Designing a minibinder against a DUF4377 protein

The target is the DUF4377 domain-containing protein from Pseudomaricurvus sp. HS19.

Target sequence: MPEKTIPERTVTDNIMEVTVGPARVDCVGVGPMKCLVVDGKTFYQKIDGFTFEEGFDYRLKIRQVQVYTAETAPADAGLYRYQLVELISKTPAAE

Starting binder sequence: GPSYIIERIETVEAGDLRLELIIYRSLTDDSSNRYVVVRVRTADGDVYLLYAVKDSNGNWELHPRDLVDIEPIEDEILDVVENFDFDQ

Co-folded model of the target and the binder:
Amino acid sequence: MPEKTIPERTVTDNIMEVTVGPARVDCVGVGPMKCLVVDGKTFYQKIDGFTFEEGFDYRLKIRQVQVYTAETAPADAGLYRYQLVELISKTPAAE
Amino acid sequence: GPSYIIERIETVEAGDLRLELIIYRSLTDDSSNRYVVVRVRTADGDVYLLYAVKDSNGNWELHPRDLVDIEPIEDEILDVVENFDFDQ
């Protein structure tokens, strides 16, 4: 059987640059939680490989990875998860 | 994590959108509390998950789970959520 190797190039079409704000905010998903602020909006997922430190403004290059098709997703699951490709900048946030 | 169960799933057609309203009830809090996820299938076959949240003024907001612009479909979904009877 062929070895399962994920080719790097297959995910480049889902590469995006985003900002991450300096603090998690209160948000409500299925119940109360804390969210990152990505591109100025509450973001309910994690960014794999990203170590968040409060007090900094970030610009990241991330990869959106499709983990389900519309047909295979469980009813309460989204189709995507997110991975850090590059930390472009990490700048102390203004007071 | 929090202890929640799916209490109801309701399918609603809104224009060319197919919506599934997934209503959760907390197992650990007041049983009158409800949390709502909207699974949206667009005419183009895209699928989004949105958290529907009622703010302190009683107005509904939609927060996508994924990095997606829901502006073109937001008002149709809000109309469904605002008129839905969650107490059945």

Every structure and every verdict on binding here is computed, not measured.

Q: What does the binder loop mutation Leu67→Phe do?

A: It is predicted to weaken binding. Like leucine, the ring lies against target Met16, Val38, Phe43 and Tyr82, but the loop's backbone loses hydrogen bonds to target Tyr82 and Gln45. The extra bulk may fit this hydrophobic patch less well.

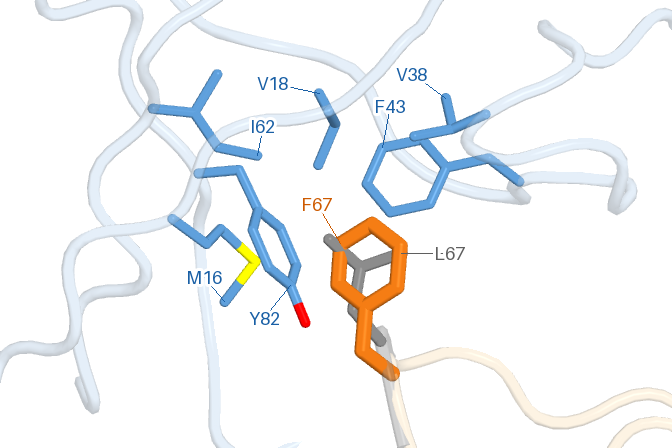
Leu67→Phe by target Met16, Val38, Phe43 and Tyr82, with the old side chain gray, the new one orange and target residues blue. Only one of the repeated predictions is pictured each time, with dashes for its possible hydrogen bonds; some don't hold up in repeat predictions, and the text doesn't count them.

Q: What about Asp66→Asn in the same loop?

A: The modelled interface deteriorates sharply. Asparagine still touches target Tyr80 but lacks aspartate's hydrogen bonds to target Gln45 and Tyr82. The side chains are similar in size, so the site probably prefers a charged hydrogen-bond acceptor.

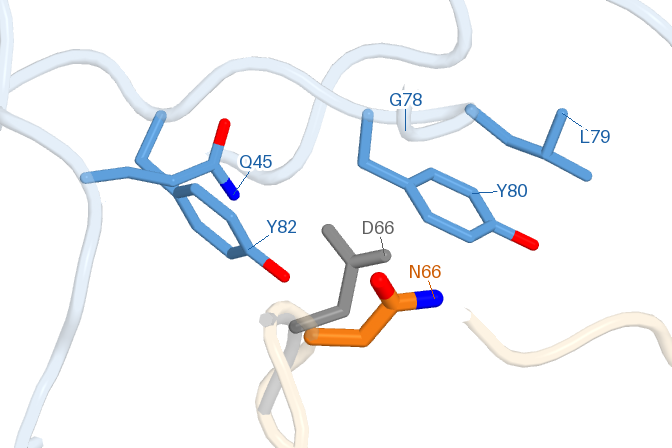
Asp66→Asn near target Gln45, Tyr80 and Tyr82.

Q: How does the binder fare with His63→Leu/Arg65→Pro/Leu67→Lys?

A: It is predicted to bind far more weakly, and cannot be placed reliably. Leucine cannot replace the hydrogen bond from strand 5 to target Thr42, proline constrains a backbone that bonded to target Gln45, and lysine brings charge to a hydrophobic patch. Any of these could contribute.

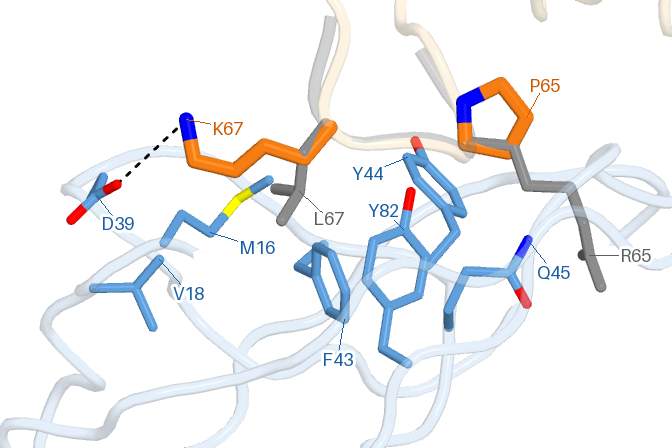
Leu67→Lys and Arg65→Pro with target Met16, Phe43, Gln45 and Tyr82.

Q: What follows from Tyr24→Glu/Arg39→Lys/Val53→Phe, on binder strands 2, 3 and 4?

A: Predicted binding weakens. Tyrosine touched target Val30 and hydrogen-bonded to target Asp76, whereas glutamate sets a negative charge beside that aspartate, plausibly repelling it. Lysine bonds to the target backbone at Pro74, Ala75 and Ala77 instead of Ala70, while phenylalanine keeps the contact with target Val28.

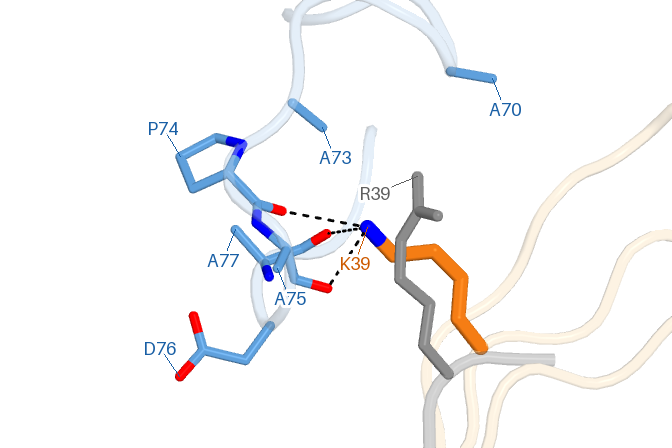
Arg39→Lys with target Ala70, Pro74, Ala75 and Ala77.

Q: And Tyr4→Phe/Leu49→His/Tyr51→Leu, on binder strands 1 and 4?

A: This design is expected to bind much more weakly. Binder position 4 loses target Gly31, and position 51 loses target Tyr44. Histidine trades leucine's packing along target Asp76 to Gly78 for a bond to the target's Ala77 backbone and contact with its Leu79. The separate effects cannot be untangled.

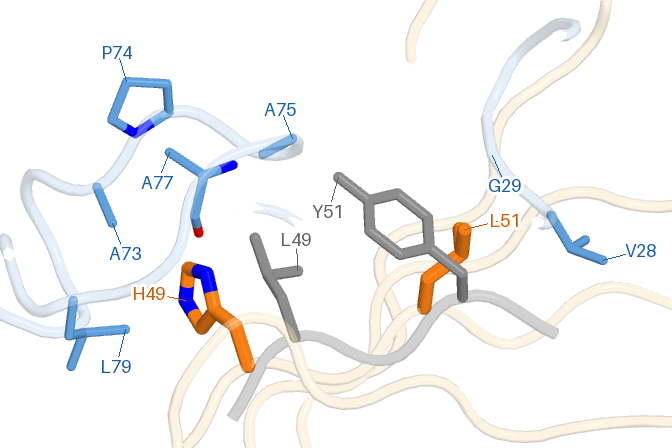
Leu49→His and Tyr51→Leu near target Gly29, Ala77 and Leu79.

Q: What does Tyr4→Trp do alone?

A: The modelled interface deteriorates. The larger ring on binder strand 1 keeps target Val30 but loses target Gly31, suggesting that shape matters more than size here.

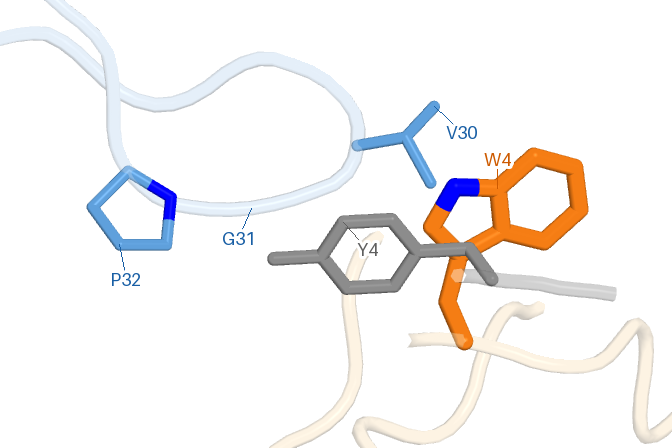
Tyr4→Trp beside target Val30, Gly31 and Pro32.

Q: How about Val37→Ile/Leu49→Tyr/Val53→Ile, on binder strands 3 and 4?

A: Predicted binding falls steeply. Binder position 37 still only grazes the target, and 53 stays against target Val28. Tyrosine meets target Ala77 and Leu79 but gives up that loop's Asp76 and Gly78. Binder Tyr4 and Tyr35 also lose contacts, so the added bulk may displace the sheet.

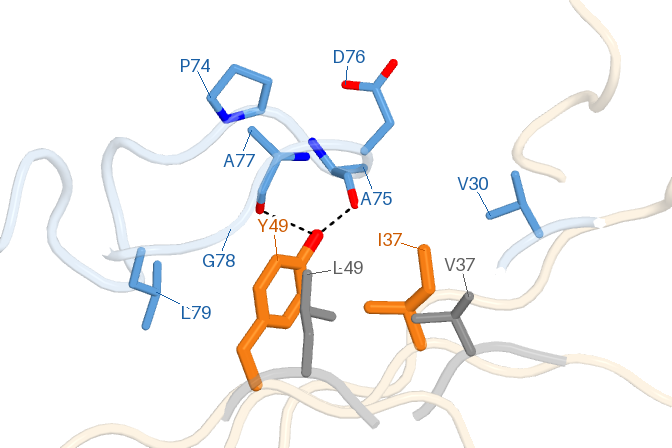
Leu49→Tyr and Val37→Ile with target Val30, Ala75, Ala77 and Leu79.

Q: What comes of Tyr35→Phe/Gly45→Ala/Tyr51→His, on the same strands?

A: The modelled interface is much poorer. Binder position 35 exchanges target Val28, Val30 and Gly31 for Gly29, while 51 keeps target Tyr44 but loses Gly29. The alanine makes no lasting contact. Thinner coverage of this target stretch is a possible cause.

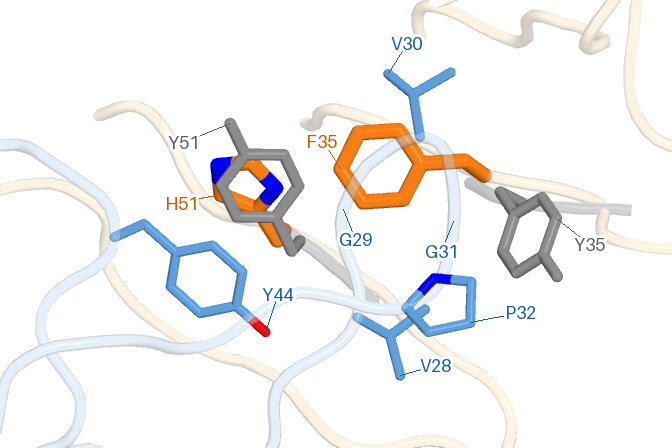
Tyr35→Phe and Tyr51→His by target Val28 to Pro32 and Tyr44.

Q: What happens with Tyr4→Met?

A: The binder is predicted to hold more weakly. Flexible methionine reaches target Val30 but misses Gly31, as tryptophan and phenylalanine do. Tyrosine seems the best match for this target loop among those tried.

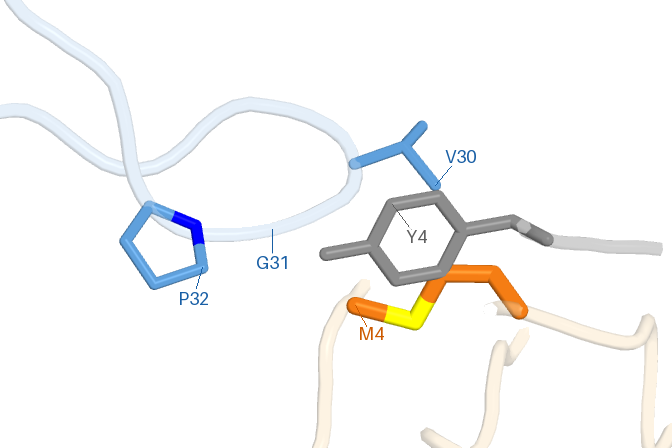
Tyr4→Met beside target Val30, Gly31 and Pro32.

Q: Does Ile22→Thr, on binder strand 2, make a difference?

A: Predicted binding is about the same, and the mutation is not kept. The smaller, polar threonine lets go of target Ala75 and Asp76, and binder Tyr24 and Arg39 lose hydrogen bonds. New ones, from binder His63 to target Tyr44 and binder Asp66 to the target's Leu79 backbone, may compensate.

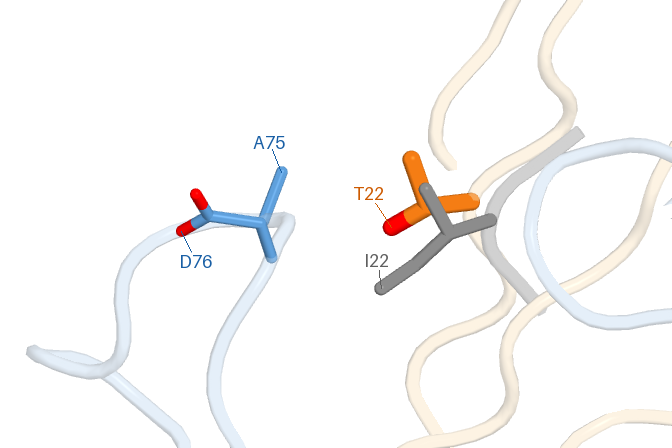
Ile22→Thr near target Ala75 and Asp76.

Q: And Arg65→Gln, in the binder loop?

A: The modelled interface holds roughly level, so the starting sequence remains the working design. Glutamine still rests on target Gln45, though the backbone hydrogen bond to it goes. Arginine's charge appears dispensable.

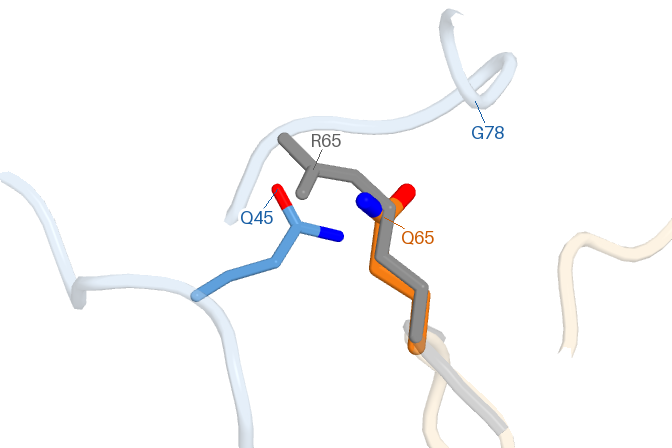
Arg65→Gln with target Gln45 and Gly78.

Q: What does Tyr35→Lys/Leu49→Thr/His63→Tyr do across binder strands 3 to 5?

A: Far weaker binding is predicted, with no trustworthy arrangement of the complex. The original residues met the target around Val30, Ala77 and Thr42 respectively, so disturbing these areas together may leave too little to anchor the sheet.

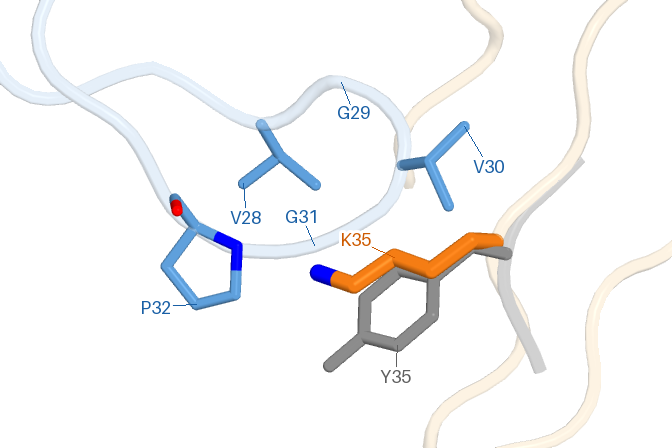
Tyr35→Lys, overlaid on the earlier design's pose, by target Val28, Val30 and Gly31.

Q: How does the binder fare with Tyr51→Phe/Ser56→Glu/Arg65→Ile?

A: It is predicted to bind more tightly and becomes the working design. Phenylalanine keeps target Gly29 and Tyr44 without a hydroxyl, and binder loop position 56 has no stable contact before or after. Isoleucine retains the backbone bond and packing with target Gln45 and adds target Gly78. New hydrogen bonds join binder Asp66 to the target's Leu79 backbone and the binder's Leu67 backbone to target Gln64, although binder Tyr24 loses its bond to target Asp76. The loop may sit more snugly, but no single mutation can be credited.

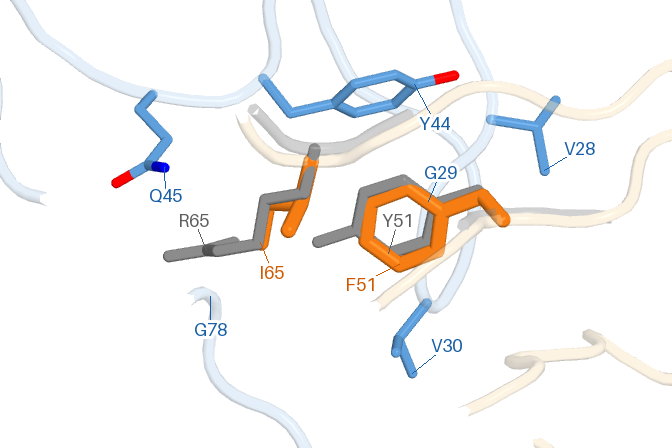
Tyr51→Phe and Arg65→Ile with target Gly29, Tyr44, Gln45 and Gly78.

Q: What about Leu49→Met, on binder strand 4?

A: The modelled interface improves, and the mutation joins the working design. Leucine touched target Asp76 and Ala77, whereas methionine lies along target Ala77, Gly78 and Leu79. Binder Asp66 also gains a bond to the target's Tyr80 backbone. A flexible, unbranched, nonpolar chain may follow this target loop more easily than a branched one or a ring.

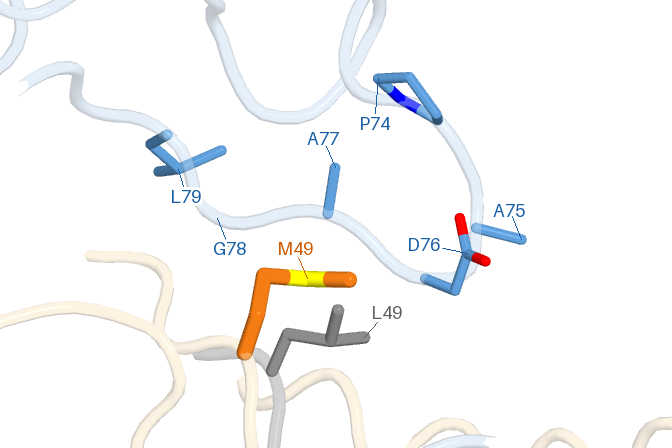
Leu49→Met along target Asp76 to Leu79.

Q: What follows from Gly45→Thr/Phe51→Gln/Asp66→Ser in the binder?

A: Predicted binding is far weaker than the working design's, and the binder's placement becomes uncertain. Glutamine replaces the ring against target Gly29 and Tyr44, and serine lacks aspartate's charge and reach toward target Gln45 and Tyr82. Either could matter, as could added bulk at the glycine, which had no regular contact.

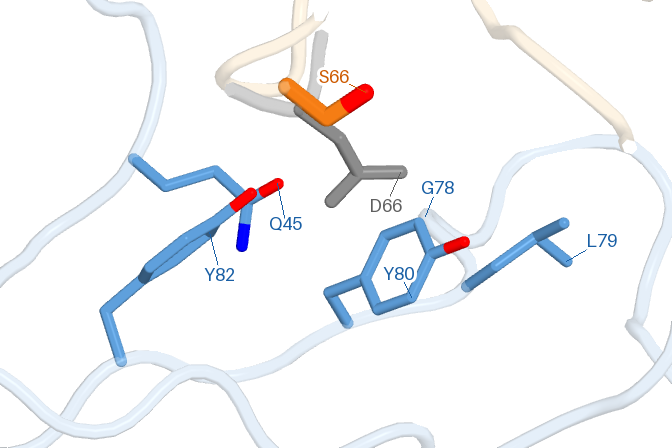
Asp66→Ser near target Gln45, Tyr80 and Tyr82.

Q: What does Ile6→Gln do on binder strand 1?

A: The design is expected to bind more weakly. Either side chain merely brushes target Ala75, so the contacts do not explain the result.

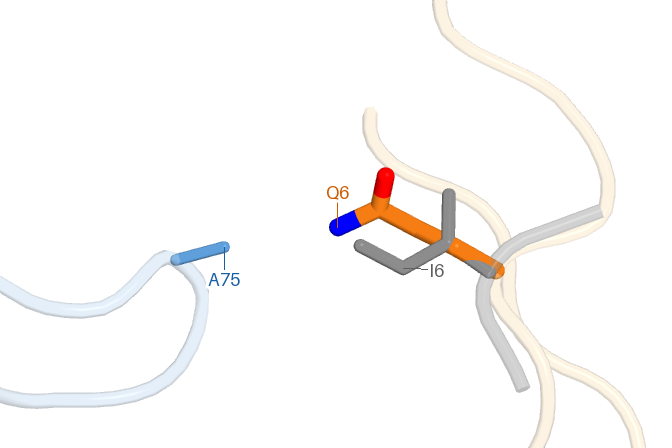
Ile6→Gln near target Ala75.

Q: How about Asp44→Glu/Val47→His/Leu67→Phe in the binder?

A: The modelled interface deteriorates greatly. Loop position 44 still makes no lasting contact, and phenylalanine keeps leucine's contacts while adding target Asp39. Histidine on strand 4 keeps target Ala70 but loses Leu79, and binder Met49 slips off target Gly78 and Leu79. That lost packing may contribute, though Leu67→Phe is also unfavorable alone in the starting design.

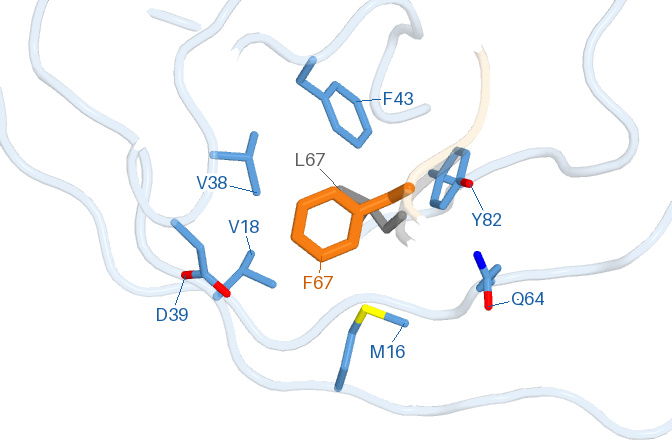
Leu67→Phe among target Met16, Val38, Asp39, Phe43 and Tyr82.

Q: What comes of Gly1→Ser/Ala14→Ser/Glu20→Asp?

A: Predicted binding is essentially unchanged, and the working design stays as it is. These positions, at the binder's N-terminus and on strands 1 and 2, make no persistent target contact in either form.

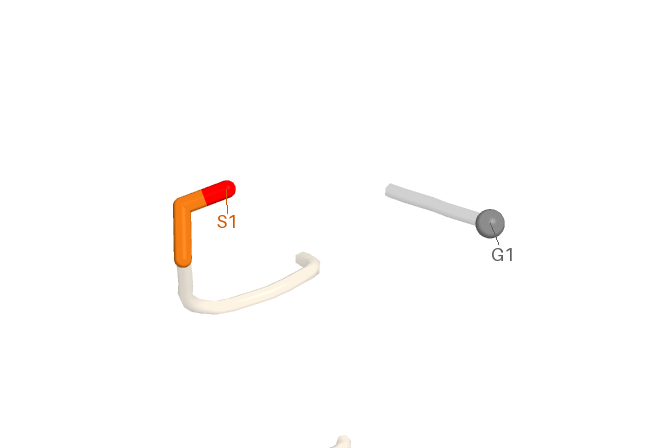
Gly1→Ser, with the old binder overlaid on the new pose and no target residue near enough to show.

The best design carries Leu49→Met/Tyr51→Phe/Ser56→Glu/Arg65→Ile and is predicted to bind far more tightly than the start, with a confidently modelled interface.

Final sequence: GPSYIIERIETVEAGDLRLELIIYRSLTDDSSNRYVVVRVRTADGDVYMLFAVKDENGNWELHPIDLVDIEPIEDEILDVVENFDFDQ

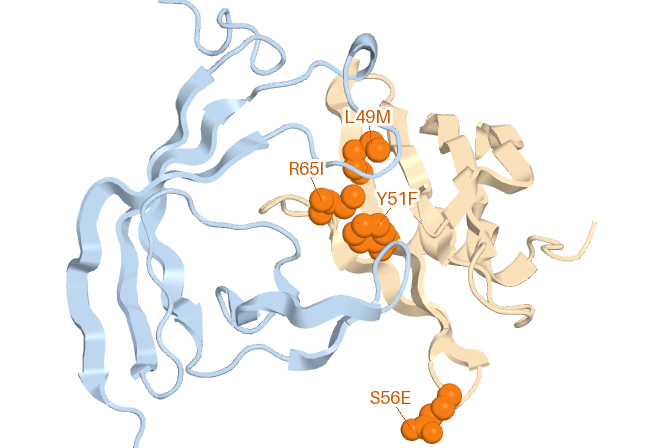
The final complex, with the target pale blue, the binder pale orange and the mutated side chains as orange spheres.

The predictions favor a binder loop that combines hydrogen bonding with hydrophobic fit. Binder Asp66 supplies a carboxylate for target Gln45 and Tyr82, and binder Leu67 fits against target Met16, Val38, Phe43 and Tyr82. Binder position 65 needs no charge and accepts isoleucine, while binder His63 bonds to target Thr42.

On the binder's sheet, they favor aromatic Tyr4, Tyr35 and Phe51 over target Val28 to Pro32, and nonpolar Val47 and flexible Met49 against target Ala70 and Ala77 to Leu79. Single mutations argue against asparagine at binder position 66, phenylalanine at 67, tryptophan or methionine at 4, and glutamine at 6. Combined mutations suggest, less firmly, avoiding rings at 47 and 49, charge at 67, and an acidic side chain beside target Asp76.